Target, a BolA family transcriptional regulator from Gammaproteobacteria: MSIQQSINASLKESFNPTELIIKNQSHLHKNHDEYRENSHFSVTIVSKCFEGISRINRHKMVYNSLRALLKKNIHALKIKAMTPQEYS

Starting binder, a 118-residue nanobody: QVQLQESGGGLVQAGGSLRLSCAASGYTGSIYFNGWYRQAPGKEREFVAAIFGVDYTIYADSVKGRFTISRDNAKNTVYLQMNSLKPEDTAVYYCAAIFDTRSSPLYWGQGTQVTVSS

Folding the sequences together gives this model.
């Protein structure tokens, strides 16, 4: 299972999102000496779980769900966490 | 049909404790998110605490260290232990949940009143 597939599976299990967009952005480091495969991801996640929850706490929720992957594989994670109402 | 029922509210003096319960019925699957929210008169509903995933917890800053959320998955019940209560904690407390259902809606209870007197 790829790192991106693992991120997808973990977030679906934890938040049952209505939208989940994961982008591998490792190539955006302009391939100087920052040669990392599967190191940089952006996540857009839309879930009712975020209702009434601050942006900081939403980020903590997502980080907690991906903790093992963040420790081992992911160098940087950009998160956009929204409710369905905020997304539309 | 899924229902959430809060209980355990009431009148308590400042510094006291209450334990709120929220029992879910009409559901046979997993609950992967439970939250507590509160609304004081004339204010918007605000987040209090949530438990999700493998019992990860998140608290609003105003209650951190005083309130503890927990759950008993065998009983489909979530609890909010509220210690060191302040008059500012006076509100209607609402339980919310997302069940592992096809529709995945956020379900709300009808609320339970907590009144903290000085």
């Amino acid at each position: 299972m790829s790192i991106q597939q693992s991120i997808n599976a973990s977030l679906k299990e934890s938040f049952n999102p209505t939208e989940l967009i994961i982008k591998n952005q490792s190539h955006l480091h302009k391939n100087h000496d920052e040669y990392r495969e599967n190191s940089h991801f952006s996540v857009t996640i839309v879930s009712k779980c975020f209702e009434g929850i601050s942006r900081i706490n939403r980020h903590k929720m997502v980080y907690n769900s991906l903790r093992a992957l963040l420790k081992k594989n992911i160098h940087a994670l950009k998160i956009k966490a929204m409710t369905p109402q905020e997304y539309s | 049909q899924v229902q959430l029922q809060e209980s355990g509210g009431g009148l308590v003096q400042a510094g006291g404790s209450l334990r709120l319960s929220c029992a879910a019925s009409g559901y046979t699957g997993s609950i992967y998110f439970n939250g507590w929210y509160r609304q004081a008169p004339g204010k918007e509903r605000e987040f209090v605490a949530a438990i999700f995933g493998v019992d990860y917890t998140i608290y609003a800053d105003s209650v951190k260290g005083r309130f503890t959320i927990s759950r008993d998955n065998a009983k489909n019940t979530v609890y909010l232990q509220m210690n060191s209560l302040k008059p500012e904690d006076t509100a209607v407390y609402y339980c919310a949940a997302i069940f592992d259902t096809r529709s995945s809606p956020l379900y709300w209870g009808q609320g339970t009143q907590v009144t903290v007197s000085s």

The site joins target residues S14 to N16, the stretch from K48 to I53, and a helical face running from N57 to N64. Binder F33 and F52 cover a nonpolar patch formed by target F15, C49 and M61, with polar and charged groups around it. Numbering is sequential along each chain, and residues below belong to the binder unless labelled as the target's. All structures and binding effects here are inferred by computation, not observed.

## Mutant 1: S104H

S104, in CDR3, only grazes target N16 and K48. The predicted effect of S104H on binding is neutral, and the starting design remains the incumbent. Histidine lies against target N16 and hydrogen-bonds to it, but this bond may do little more than replace one to water.

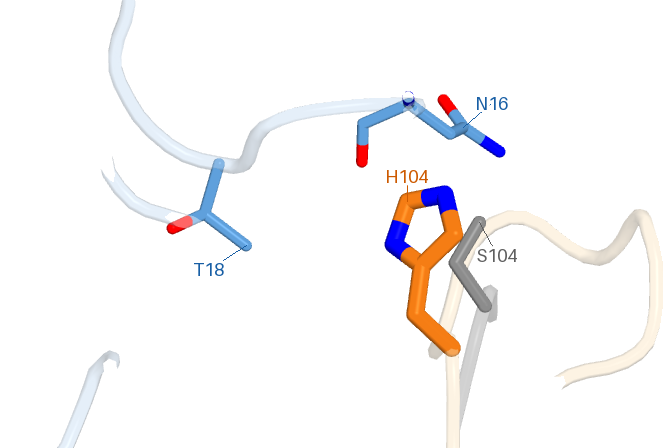
S104H beside target N16 and T18, with the old side chain gray, the new one orange and target residues blue. In every panel, a dashed line is a polar contact in that particular model; the discussion ignores those that don't recur across predictions.

## Mutant 2: I31T, I98L, S104H

I31 in CDR1 has no steady partner, I98 in CDR3 rests on target K48 and C49, and S104 grazes target N16 and K48. The computed outcome is a gain in binding, and all three changes carry forward. T31 stays free, L98 keeps the same partners, H104 makes a backbone hydrogen bond to target K48, and Y37 reaches target G52. Since S104H alone is neutral, the gain probably needs at least one of the other changes.

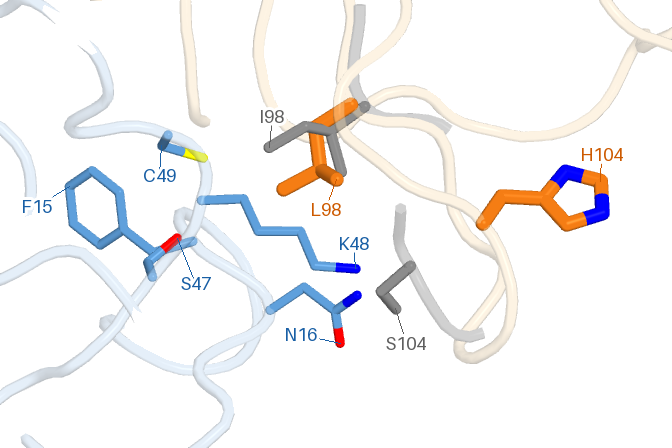
I98L and S104H near target F15, N16, S47, K48 and C49.

## Mutant 3: Y32W

Y32, in CDR1, lies along target E13, S14, F15 and N16. Y32W is expected to weaken binding and is dropped. Tryptophan retains only target S14, which suggests that its larger ring fits this stretch poorly.

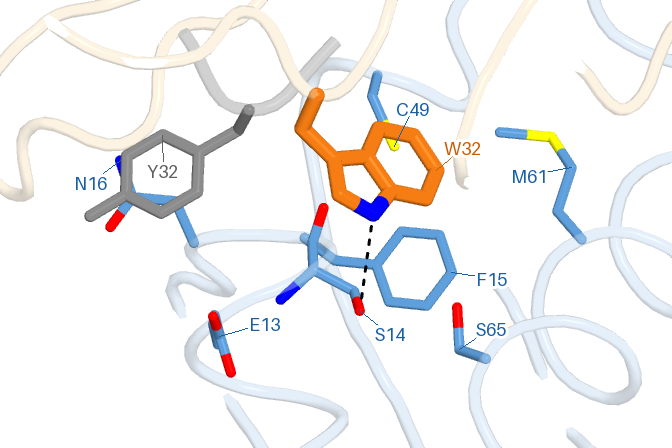
Y32W with target E13 to N16, C49, M61 and S65.

## Mutant 4: P105F

P105, in CDR3, brushes target K48. The modelled outcome of P105F for target engagement is a loss, so proline stays. Phenylalanine adds no real contact itself. T101 and H104 gain hydrogen bonds to target N16 and I58 meets target I53, while packing against target G52, K60 and S65 is lost. Proline may hold the loop in a shape that seats the binder better.

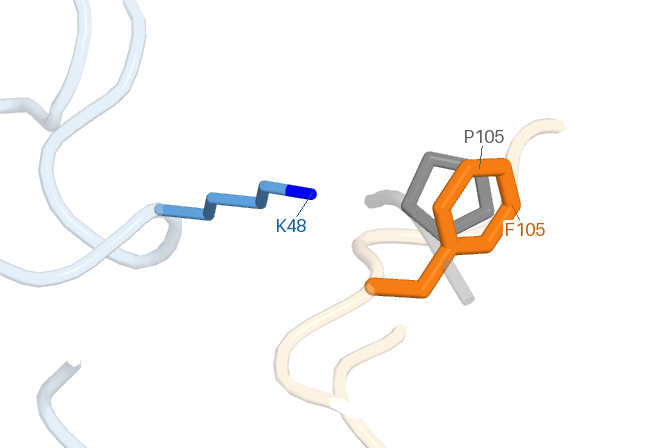
P105F beside target K48.

## Mutant 5: Y56I

Y56, in CDR2, covers target N64 and S65 and hydrogen-bonds to the backbone of the former. The model gives essentially unaltered binding for Y56I, and the incumbent stands. Isoleucine keeps the packing without the hydrogen bond. Elsewhere, D61 pairs with target K60 and Y32 leaves target S14, so gains and losses may cancel.

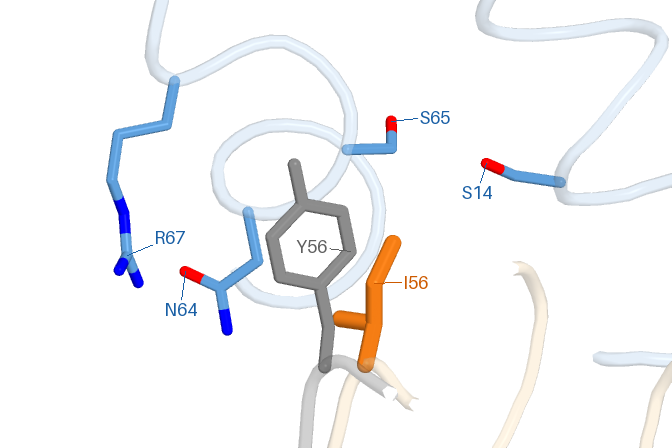
Y56I near target S14, N64, S65 and R67.

## Mutant 6: Y56Q

Y56Q replaces the same tyrosine over target N64 and S65 with a flexible amide. The mutant shows no real change in predicted affinity and is not kept. Glutamine touches target N64 and hydrogen-bonds to both backbone and side chain of target S65. This polar edge apparently does not require a ring.

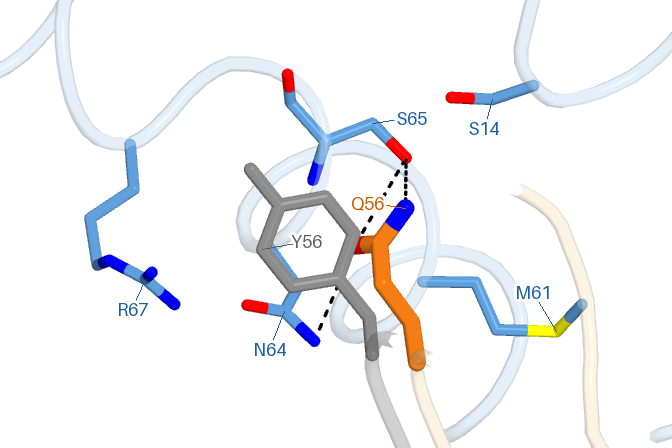
Y56Q near target S14, M61, N64, S65 and R67.

## Mutant 7: F33K, L98N

F33, in CDR1, sits on target C49, I53 and M61, and L98 on target K48 and C49. The predicted effect of the pair is strongly detrimental, and both are discarded. No reliable bound arrangement emerges. Burying a charge and an amide against largely nonpolar surface is probably costly, though this mutant cannot apportion the cost.

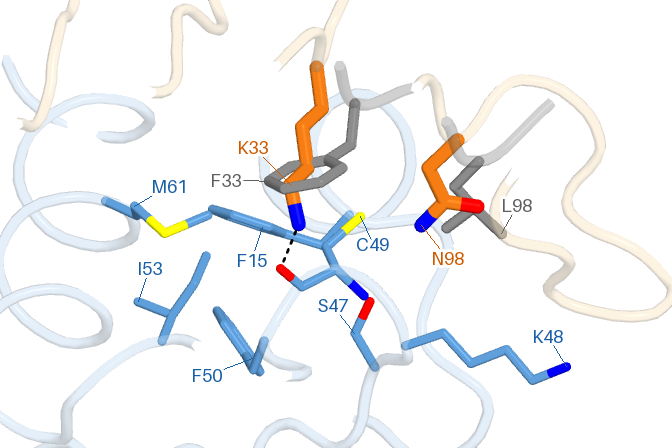
F33K and L98N with target F15, K48, C49, I53 and M61.

## Mutant 8: Y59R

Y59, in CDR2, makes marginal contact with target N57. The computed outcome of Y59R is no real change in binding, so tyrosine stays. Arginine is equally peripheral, which likely explains why its charge matters little.

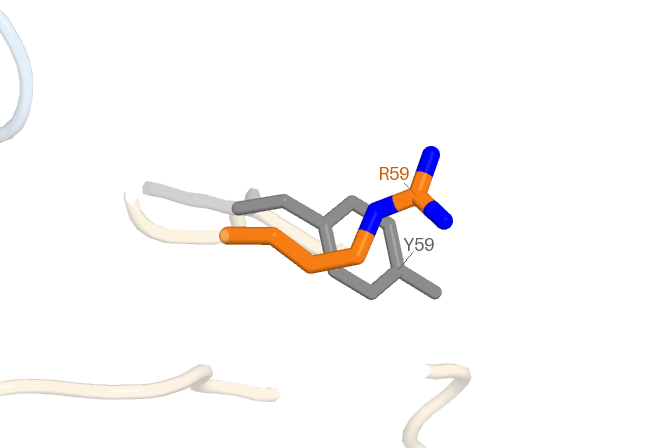
Y59R, with no target residue close enough to be drawn.

## Mutant 9: F33I

F33I puts a branched aliphatic group in place of the ring on target C49, I53 and M61. The change is expected to weaken binding greatly and is rejected. The binder can no longer be placed with confidence. Hydrophobicity alone seems insufficient, and the patch may need the reach and flat face of phenylalanine.

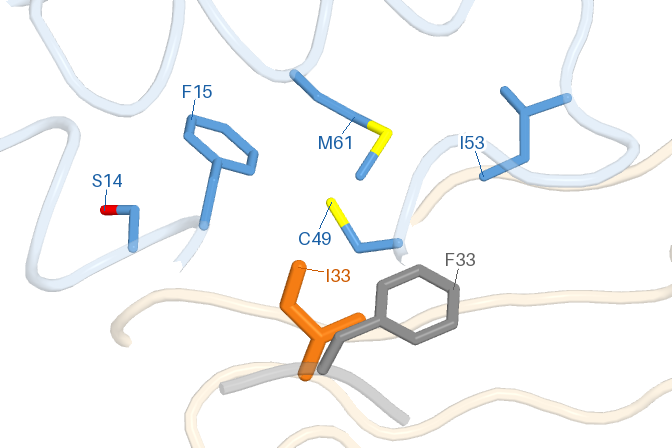
F33I with target S14, F15, C49, I53 and M61.

## Mutant 10: Y32Q, F52I, Y56Q

Y32 lines target E13 to N16, F52 in CDR2 meets target F15, M61 and N64, and Y56 covers target N64 and S65. The modelled outcome for engagement is a large loss, and the incumbent stands. No dependable complex results. Because Y56Q alone is tolerated, losing the ring at 32, 52 or both is the likelier cause.

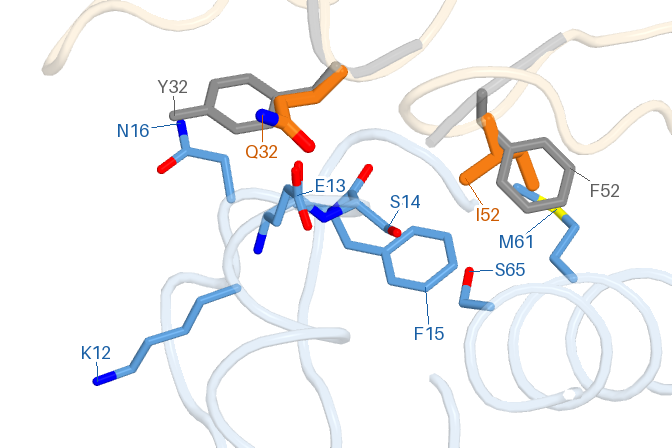
F52I and Y32Q, laid onto the incumbent's pose, near target K12 to N16, M61 and S65.

## Mutant 11: V54R, I58N

In CDR2, V54 has no steady contact, while I58 rests on target N57, K60 and M61. The model gives improved binding, and this mutant becomes the incumbent. R54 forms a salt bridge with target E13, and N58 hydrogen-bonds to target N57 while still touching target M61. In addition, F47 meets target N57, T57 makes a backbone hydrogen bond to target N64, and D61 pairs with target K60. Better matching of the polar rim is a plausible reason, but neither change is tested alone.

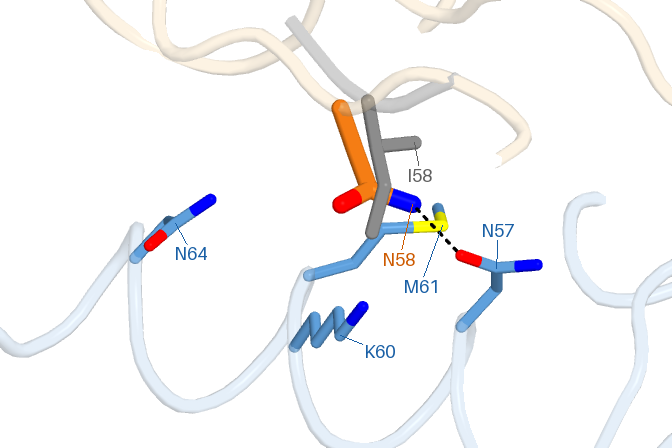
I58N with target N57, K60, M61 and N64.

## Mutant 12: F33S, G53R, N58Q

F33 covers target C49, I53 and M61, G53 skims target E13 and S14, and N58 engages target N57 and M61. The mutant shows a large loss in predicted affinity and is discarded. Its position on the target is uncertain. Removing the F33 ring could suffice, given F33I, although the other changes may contribute.

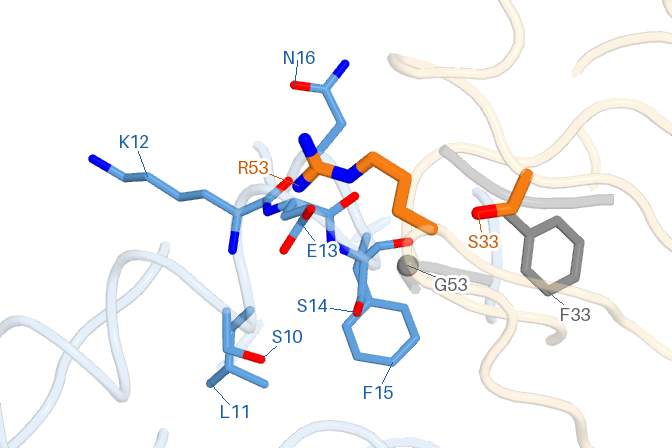
F33S and G53R, laid onto the incumbent's pose, near target S10 to N16.

## Mutant 13: Y32F, Y56W

In the incumbent, Y32 contacts target K12, E13 and N16, and Y56 contacts target N64 and S65. The computed effect of these changes is strongly detrimental, so both tyrosines stay. F32 loses target K12 and W56 keeps the same partners, while N58 gains a hydrogen bond to the backbone of target N57 and L98 settles on target C49. These modest shifts do not explain so large a loss.

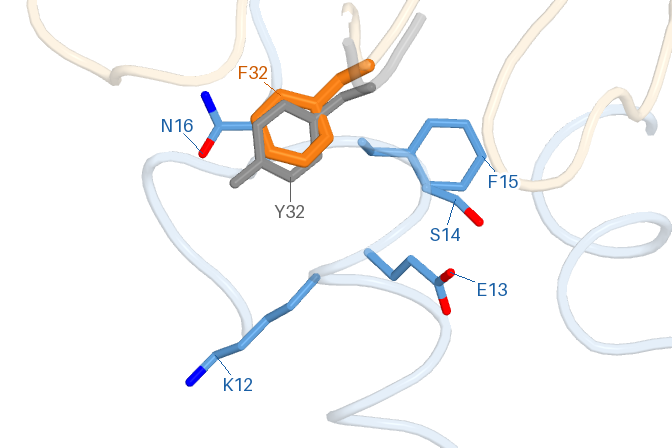
Y32F beside target K12 to N16.

## Mutant 14: L98N

L98 now only skirts target F15, N16, S47 and C49. The predicted outcome of L98N is a large loss of binding, and leucine is retained. No trustworthy bound structure is obtained. Despite its light contacts, leucine may seal the nonpolar patch or support neighbouring binder side chains, which a similarly sized amide would do poorly.

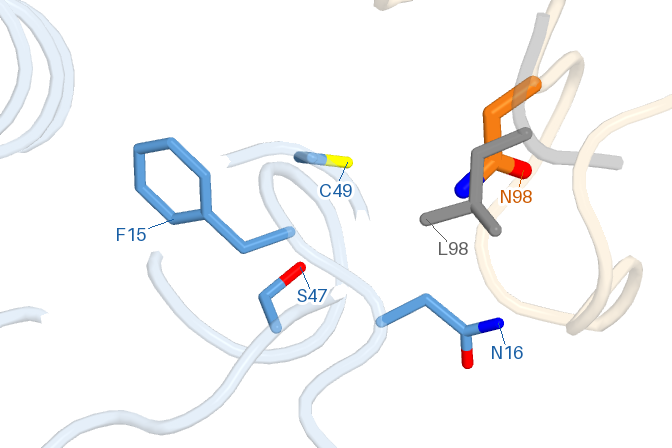
L98N with target F15, N16, S47 and C49.

## Mutant 15: L98Y, F99T, L106E

In CDR3, L98 skirts the patch around target F15 and C49, F99 brushes target N16, and L106 leans on target K48. Together the changes are expected to weaken binding greatly, and none is kept. The model finds no convincing placement. Glutamate might in principle pair with target K48, but replacing three hydrophobic residues may disturb the loop.

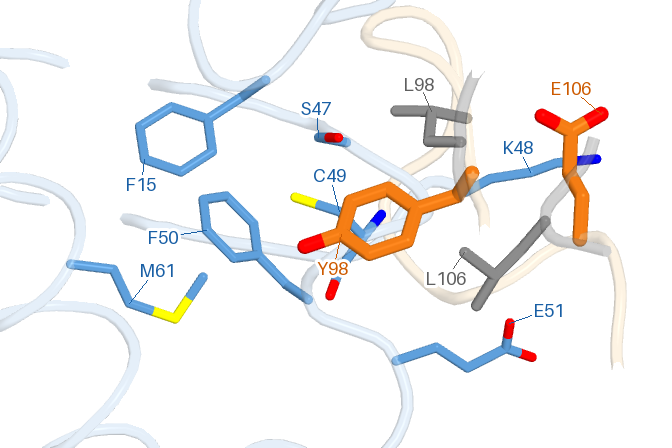
L98Y and L106E, laid onto the incumbent's pose, near target F15, S47 to E51 and M61.

## Mutant 16: F52W, G53K, Y56M

F52 meets target F15, M61 and N64, G53 skims target E13 and S14, and Y56 covers target N64 and S65. The modelled outcome for engagement is a large loss, leaving the incumbent in place. W52 keeps those partners and adds target S14 and a hydrogen bond to target S65. K53 lies against target E13 and S14, and M56 retains only target S65. The contacts do not account for the loss, though crowding is possible.

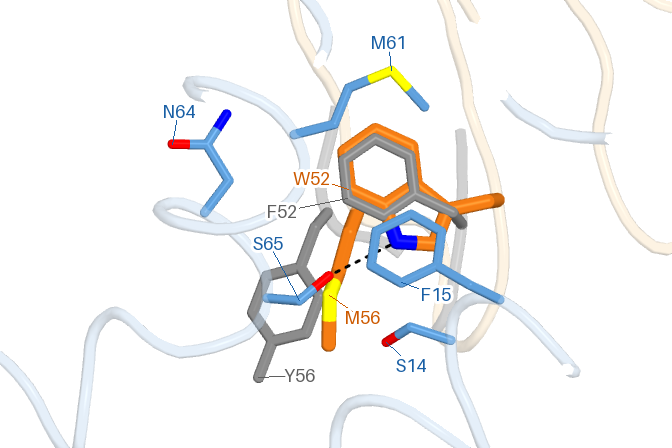
F52W and Y56M with target S14, F15, M61, N64 and S65.

## Mutant 17: S30R

S30, in CDR1, has no persistent contact with the target. The model gives improved binding for S30R, which carries forward. R30 forms a salt bridge with target E13, already paired with R54. The long cationic side chain probably reaches an acid that serine cannot, without disturbing the core.

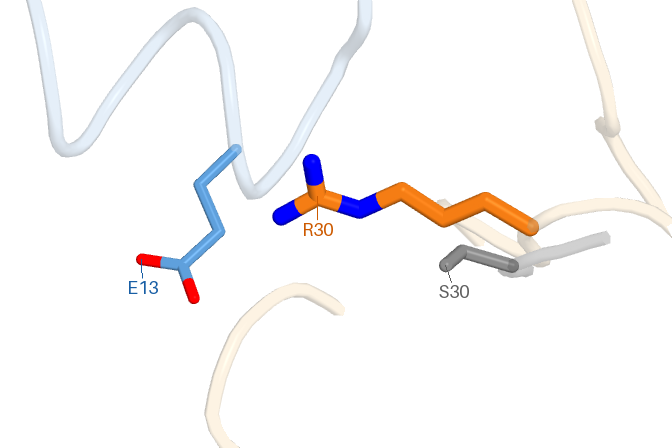
S30R beside target E13.

## Mutant 18: F33Q, N58E, R102H

F33 sits on target C49, I53 and M61, N58 engages target N57 and M61, and R102 in CDR3 grazes target N16. The mutant shows a large loss in computed affinity and is rejected. No bound geometry is well supported. The result matches the other F33 replacements, although the three changes are not separated.

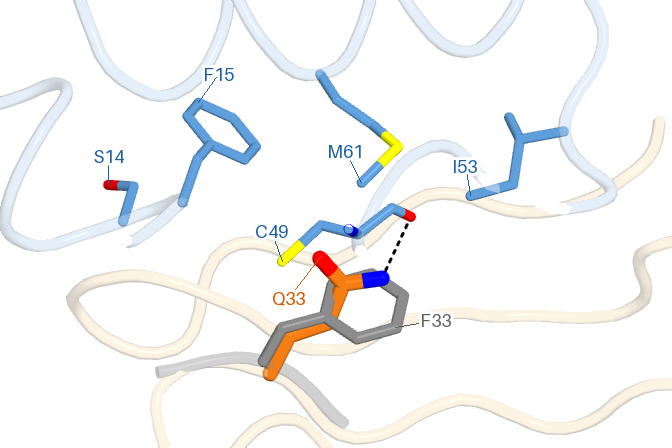
F33Q with target S14, F15, C49, I53 and M61.

## The resulting design

The best design carries S30R, I31T, V54R, I58N, I98L and S104H. It has a confidently modelled interface and is predicted to bind far better than the start.

Its sequence: QVQLQESGGGLVQAGGSLRLSCAASGYTGRTYFNGWYRQAPGKEREFVAAIFGRDYTNYADSVKGRFTISRDNAKNTVYLQMNSLKPEDTAVYYCAALFDTRSHPLYWGQGTQVTVSS

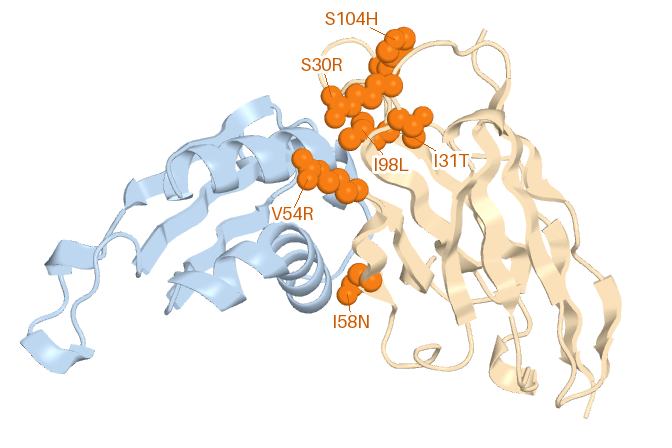
The whole final complex, target pale blue and binder pale orange, with side chains that differ from the start as orange spheres.

The predictions favor an aromatic core, with F33 on target C49, I53 and M61, F52 on target F15 and M61, and Y32 along target E13 to N16, together with a nonpolar leucine at 98. Single changes support keeping Y32, F33, L98 and P105, whereas the case for F52 rests on combined changes.

Around this core, they favor complementary polar groups: arginines at 30 and 54 for target E13, asparagine at 58 for target N57, and D61 opposite target K60. Of these, only R30 has an isolated benefit. Position 56 tolerates isoleucine or glutamine, and 59 tolerates arginine, without predicted gain.

The predictions argue against smaller or polar side chains at 33, an amide at 98, and enlarging the interface aromatics, since every mutant that introduces tryptophan fares worse, even when it adds contacts.